# Mutating a minibinder against glutathione-dependent peroxiredoxin

Target, glutathione-dependent peroxiredoxin: MVIKVGEKIPSSNFKVLKGETPITISSEELFSNKKTVLFSVPGAFTPKSTNDQVPSYLKKADEIFSLGIEKIYCVSVNDSFVMDAWSKHCKVNGKILMLADGHCEFFTNIGLEMDCTRFTLGYRCERFSMIIDDDIVKSLNVEEPGGPVDISSAKVIVEQLKNENSRK

Starting binder: SELREKFSEYLSDEEFDRIYSLLEKYFGERGDPNAFRQALAKIMFNFIGGERPDSPEEKREILRRIFRKYMDDEAAEEILSKL

The predicted pose of the binder on its target:
Amino acid sequence: MVIKVGEKIPSSNFKVLKGETPITISSEELFSNKKTVLFSVPGAFTPKSTNDQVPSYLKKADEIFSLGIEKIYCVSVNDSFVMDAWSKHCKVNGKILMLADGHCEFFTNIGLEMDCTRFTLGYRCERFSMIIDDDIVKSLNVEEPGGPVDISSAKVIVEQLKNENSRK
Amino acid sequence: SELREKFSEYLSDEEFDRIYSLLEKYFGERGDPNAFRQALAKIMFNFIGGERPDSPEEKREILRRIFRKYMDDEAAEEILSKL
């Protein structure tokens, strides 16, 4: 089932490229004891992800950090070699950490996997964004399949963070 | 339209209306209009944007995977049993 707001992120492992070597980073290392923003892309180098979604987070990154977010993560099923090359292509310059969910384990555990075998893409993910506070999902924004980058954009995350802060 | 015609190649108008009614009832009783809309969008996407299902069993499996995103296994099988 799709994960809900208020639920805890399940344990999983991600890959990141350090130099030329893939290293494992746990969900606990990424999400525990901090407030983070995570967004997904159905694939590295895909047009909407490269031209719309990632640029929106780069443009808003400093504002997101100023609103109490420690890290911004982008996750895809692509391996860490592809994710690192794509990070450089997008010129993220350390503002976004690109994470590889190469077995689609994280996405499957949160119910946001997408079977794209009929498109010759294998298992992928739905396009979404989250605010995660100490392992707890505070917001979840899932795009409709095939739709534009809209509710999963950085603009919506900023609006949600501002609304949260006003309630405090 | 062309999208409606392509969709009809894989689900008849009667099948779609039945799925729509069952999902509308299920999510209406639970106050979850977003899950209803998301499930319908995925059904349309899978039956328009992909390769044609090879059999009635493959069609049912596609629907089962979509339903299981928004409901437990028992509820998904109950809806499928009415199709």
């Amino acid at each position: 089932m799709v994960i809900k707001v208020g639920e805890k992120i399940p344990s999983s492992n991600f890959k990141v490229l350090k130099g030329e070597t893939p290293i494992t980073i746990s969900s606990e290392e990424l999400f525990s004891n901090k407030k983070t923003v995570l967004f997904s892309v159905p694939g590295a180098f895909t047009p909407k992800s490269t031209n719309d979604q990632v640029p929106s987070y780069l443009k808003k990154a400093d504002e997101i950090f100023s609103l109490g977010i420690e890290k911004i993560y982008c996750v895809s099923v692509n391996d860490s070699f592809v994710m690192d090359a794509w990070s450089k292509h997008c010129k993220v310059n350390g503002k976004i950490l690109m994470l590889a969910d190469g077995h689609c384990e994280f996405f499957t555990n949160i119910g946001l996997e997408m079977d794209c075998t009929r498109f010759t893409l294998g298992y992928r993910c739905e396009r979404f964004s989250m605010i995660i506070d100490d392992d707890i999902v505070k917001s979840l924004n899932v795009e409709e399949p095939g739709g534009p980058v809209d509710i999963s954009s950085a603009k919506v995350i900023v609006e949600q963070l501002k609304n949260e802060n006003s309630r405090k | 339209s062309e999208l409606r015609e392509k969709f009809s190649e894989y689900l008849s108008d009667e099948e779609f209306d039945r799925i729509y009614s069952l999902l509308e009832k299920y999510f209406g009783e639970r106050g979850d209009p977003n899950a209803f809309r998301q499930a319908l969008a995925k059904i349309m996407f899978n039956f328009i944007g992909g390769e044609r299902p090879d059999s009635p069993e493959e069609k049912r499996e596609i629907l089962r995977r979509i339903f299981r995103k928004y409901m437990d296994d028992e509820a998904a099988e109950e809806i499928l049993s009415k199709l």

All structures and outcomes here are computational predictions, and no experiment has tested the estimated effects on binding.

## Helices 3 and 4 and the target's acidic residues

Trial 1 combined Q38E, A41D and K69E, and ranked far worse than the starting binder, which remained the template (the best design so far). Binder K69 had formed salt bridges with target E113 and E126 and hydrogen bonds to the backbone of V2, G111 and E113. Binder Q38 had hydrogen-bonded to the target's V142 backbone, and A41 had rested against its E144. No reliable pose emerged, plausibly because three new carboxylates faced an acidic surface.

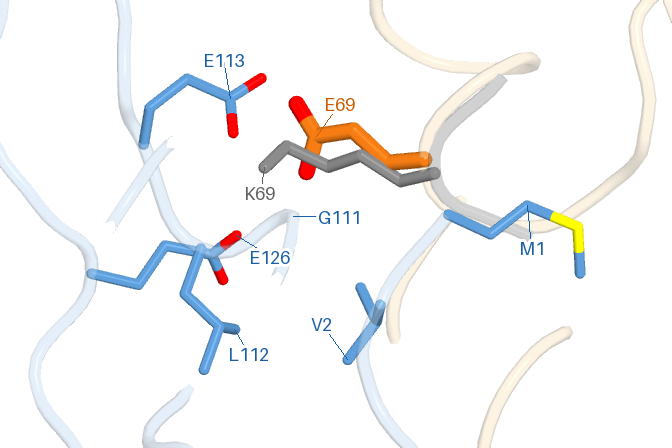
K69E overlaid on the earlier pose near target V2, E113 and E126, with the old side chain gray, the new one orange and target residues blue. Throughout, dashed lines are the polar contacts of just the one model drawn; the text goes by what most predictions agree on, which may be fewer bonds.

In trial 2, A41T with R65E scored below the template, and the model could not place the variant with confidence. Branched threonine may have crowded target E144, while glutamate put a like charge where binder R65 had paired with target D115.

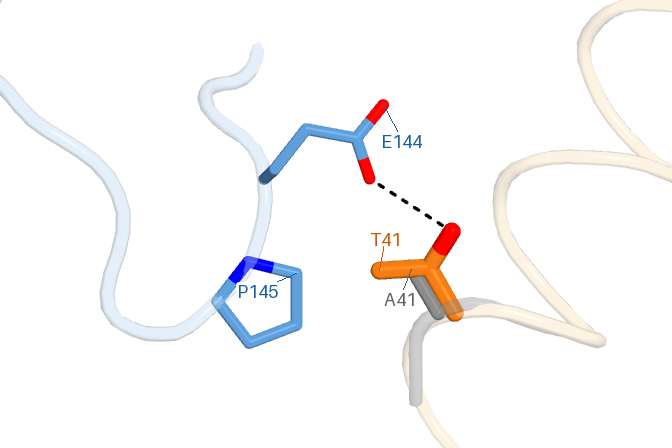
A41T beside target E144 and P145.

Trial 3, F45M plus K69L, was far less likely to bind, by the model, and its pose was uncertain. The ring of binder F45 had lain against target F119, P145 and G146. Methionine kept the hydrophobicity without the flat shape, and leucine could not form lysine's salt bridges, so either could have been responsible.

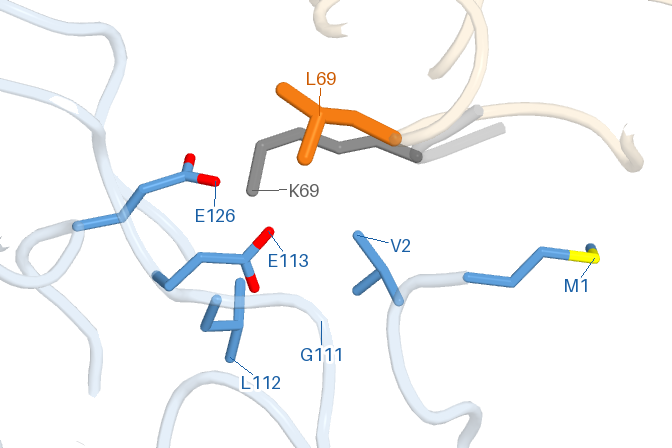
K69L overlaid on the earlier pose near target G111, E113 and E126.

E51D and K69Y, in trial 4, ranked far worse, with no dependable pose. Binder E51 had made a backbone-mediated hydrogen bond with target R118, and aspartate preserved its charge. That made tyrosine, bulky and uncharged beside the target's glutamates, the likelier culprit.

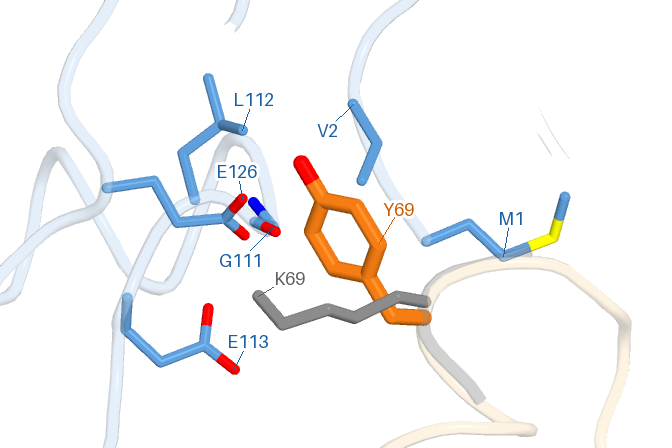
K69Y overlaid on the earlier pose near target V2, E113 and E126.

Trial 5 paired Q38W with P53R and scored far below the template, again without a settled pose. Tryptophan may have been too large for the spot where glutamine had reached the target's V142 backbone. Binder P53 had only grazed target R118, and arginine there risked charge repulsion.

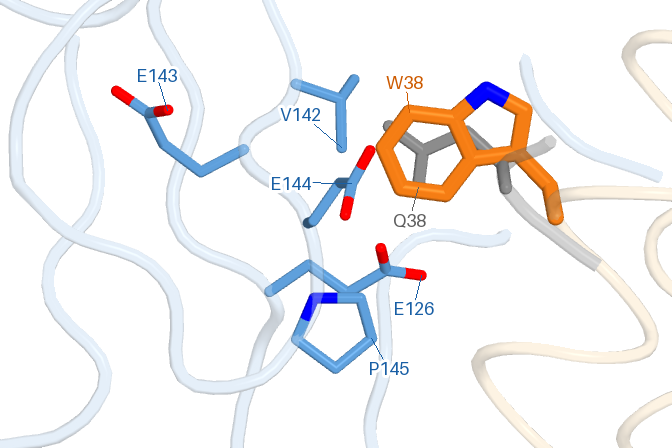
Q38W near target V142, E143, E144 and P145.

With Q38M and G49A, trial 6 ranked better and became the template. Binder M38 gave up the hydrogen bond to target V142 and packed against E144, where a flexible, neutral chain could lie along the glutamate's carbons. Binder A49 brushed target F119 just as glycine had, but may have steadied helix 3, so the credit could not be divided.

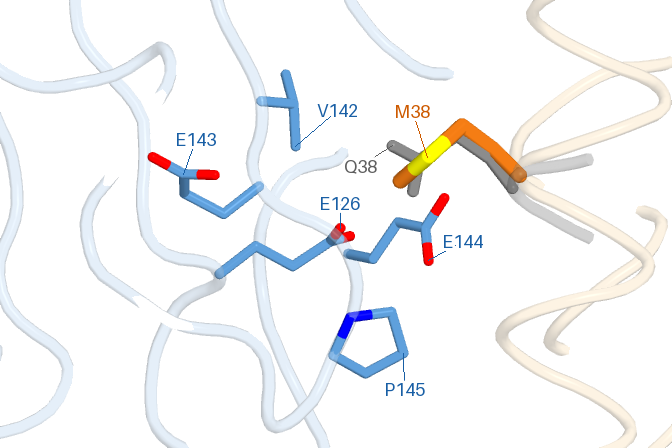
Q38M near target V142, E144 and P145.

## The end of helix 3 and the loop after it

Trial 7 introduced F45H and M71L, and the model judged it far less likely to bind, finding no convincing pose. Binder M71 had scarcely contacted target M1, so suspicion fell on position 45. Histidine offered a smaller, more polar ring to the nonpolar patch around target F119 and P145.

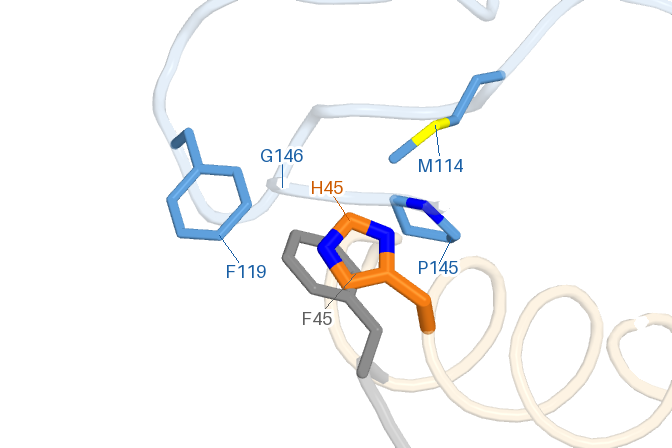
F45H among target M114, F119, P145 and G146.

In trial 8, K42N with E51R scored above the template, and both mutations were kept. Binder N42 hydrogen-bonded to target E126, replacing lysine's salt bridge there and its packing on P145. Binder R51 traded glutamate's bond with target R118 for a backbone-mediated one with D115, and packed against T117.

The neighbors shifted too. Binder F45 reached target C116, F47 gained a backbone-mediated bond with R118, and A49 paired backbone to backbone with T117. Two salt bridges disappeared, from binder R65 to target D115 and from binder K69 to target E113. A closer fit along the target's D115 to R118 stretch apparently outweighed those losses.

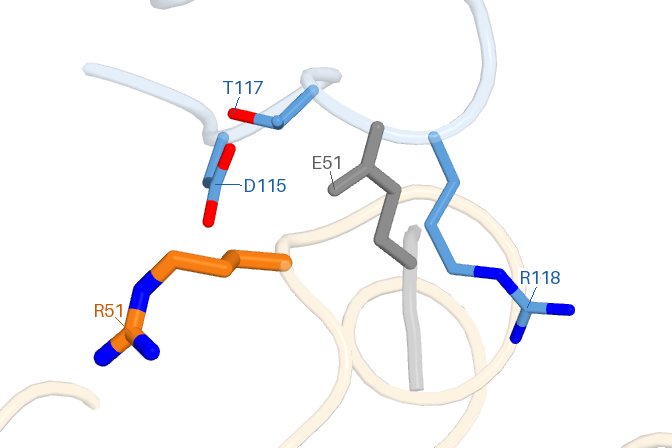
E51R by target D115, T117 and R118, with the old binder overlaid on the new pose.

Trial 9, N42Q and A49K, ranked about level with the template and was not adopted. Binder Q42 kept the hydrogen bond to target E126 and added packing on P145. Binder K49 lost alanine's backbone bonds to target T117 and R118 and its contact with F119.

Elsewhere, binder F45, F47 and R51 let go of target C116, R118 and D115, respectively. In return, binder R51 packed against target R118, R65 regained its salt bridge with D115, and R68 bonded to the backbone of M1. Gains and losses seemed to cancel.

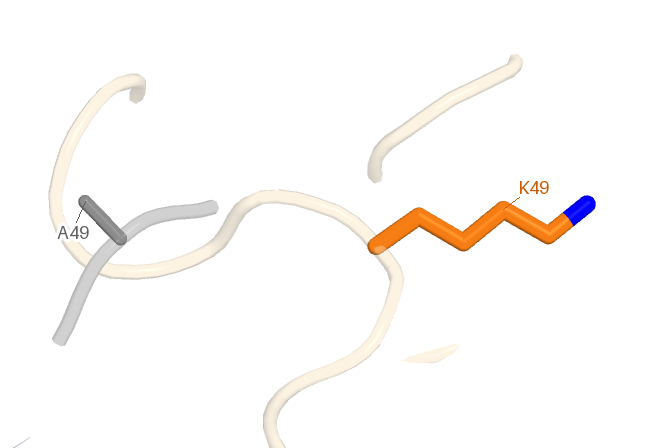
A49K, with the old binder overlaid on the new pose and no target residue near enough to draw.

R37A and G50K made trial 10 far less likely to bind, by the model, and left its placement unresolved. Alanine removed the packing and salt bridge between binder R37 and target E144. Binder G50 had paired backbone to backbone with target D115, perhaps in a conformation that a residue with a side chain could not easily adopt.

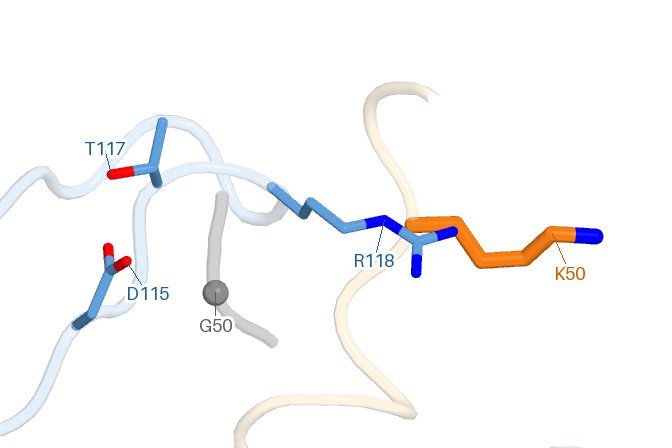
G50K overlaid on the earlier pose near target D115, T117 and R118.

## The binder's scaffold and the contacts it supports

Trial 11 brought in K25E, I43L and S81R, ranked better, and became the template. These binder positions, in helices 2, 3 and 5, made no stable contact with the target before or after. Binder I48 did gain a backbone-mediated hydrogen bond with target R118, suggesting a small adjustment of helix 3 that could not be traced to one mutation.

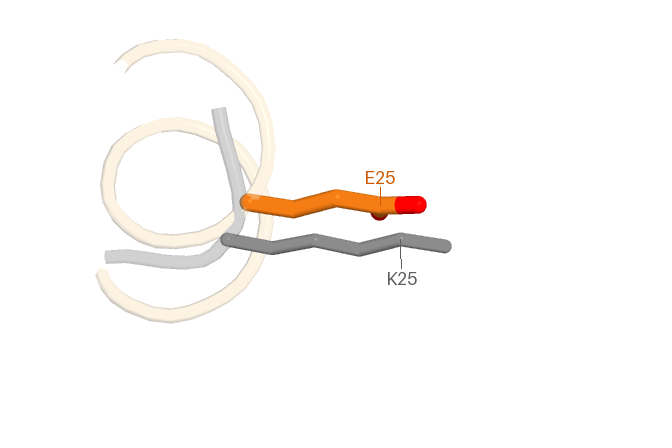
K25E, with no target residue near enough to draw.

Trial 12, F45S with I48D, scored far below the template. Binder F45 had by then been packing against target M114, C116 and P145. Serine kept only P145, though it added hydrogen bonds with R118. Binder D48 lost isoleucine's bond with target R118 and hardly touched it, despite the opposite charges.

Binder N42 also lost its bond to target E126, and A49 its backbone bonds to T117 and R118. The new polar contacts seemed a poor substitute for two large hydrophobic side chains.

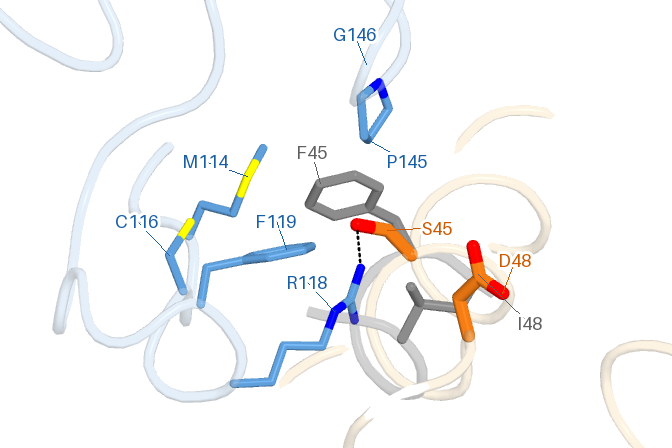
F45S and I48D near target M114, C116, R118 and P145.

For trial 13, K69F and M71W gave a design that ranked far worse and lacked a trustworthy pose. Phenylalanine could supply neither lysine's salt bridge with target E126 nor its side-chain hydrogen bonds. Tryptophan also added bulk where binder M71 had only skimmed target M1.

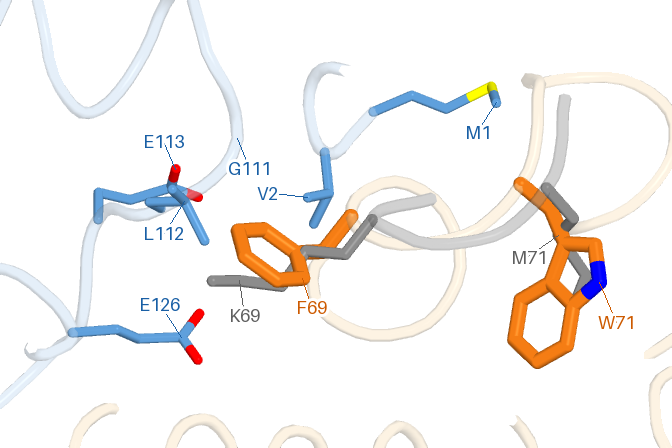
K69F and M71W overlaid on the earlier pose near target M1, V2, E113 and E126.

Trial 14, Y10F plus M44H, was more likely to bind, by the model, and both mutations were carried forward. Neither binder position held a lasting contact with the target in either design, so the contacts did not explain the gain.

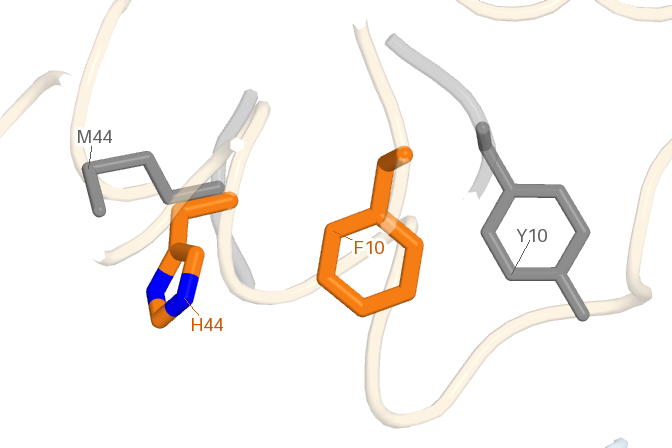
Y10F and M44H, with no target residue near enough to draw.

## The target's M114 to P145 patch and its surroundings

In trial 15, F45Y with K69E scored far below the template and yielded no credible pose. Tyrosine would have pushed a hydroxyl toward target M114, C116 and P145. Glutamate turned binder K69's attraction to target E126 into likely repulsion, which alone might have sufficed, so this said little about tyrosine.

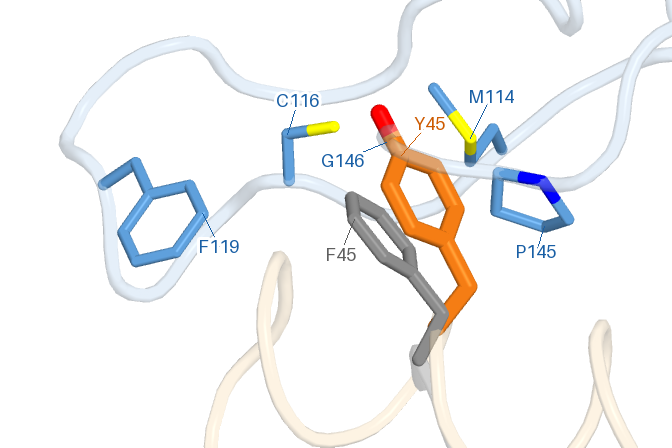
F45Y overlaid on the earlier pose near target M114, C116, F119 and P145.

Trial 16 combined F45N and G50P and ranked far worse, with the pose again in doubt. Asparagine was small and polar for the patch that binder F45 had covered. Proline, rigid and lacking an amide hydrogen, probably disturbed the backbone pairing of binder G50 with target D115.

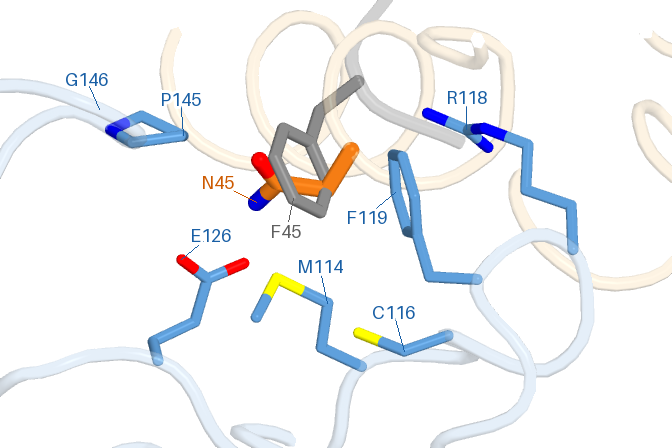
F45N near target M114, C116, R118 and P145.

## The whole interface

The best design came from trial 14. It carried Y10F, K25E, Q38M, K42N, I43L, M44H, G49A, E51R and S81R, ranked far better than the starting binder, and had a confidently predicted interface.

Final binder: SELREKFSEFLSDEEFDRIYSLLEEYFGERGDPNAFRMALANLHFNFIAGRRPDSPEEKREILRRIFRKYMDDEAAEEILRKL

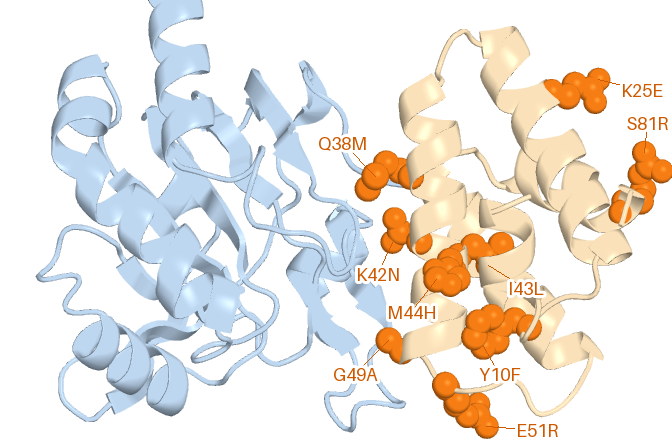
The final complex, with the target pale blue, the binder pale orange and side chains changed from the start as orange spheres.

The predictions favored two anchors on the binder: phenylalanine at 45 against target M114, C116 and P145, and lysine at 69, pairing with target E126 and the backbone of V2, G111 and E113. Every variant replacing either ranked far worse, although each also carried another mutation. Beside them, binder R68 and Y70 engaged target M1 and V2.

Facing target E144, the model favored arginine at 37, a small alanine at 41 and flexible methionine at 38. A neutral amide at 42 suited target E126. Binder residues 48 to 51 held the target's D115 to R118 stretch largely through backbone hydrogen bonds, with isoleucine at 48, glycine at 50 and arginine at 51, while 49 tolerated lysine as well as alanine.

The predictions argued against new acidic residues facing the target's acidic surface, tryptophan at 38, small or polar residues at 45, replacing the glycine at 50, and giving up the positive charge at 69. They also favored some mutations away from the interface, for reasons the contacts left largely unexplained.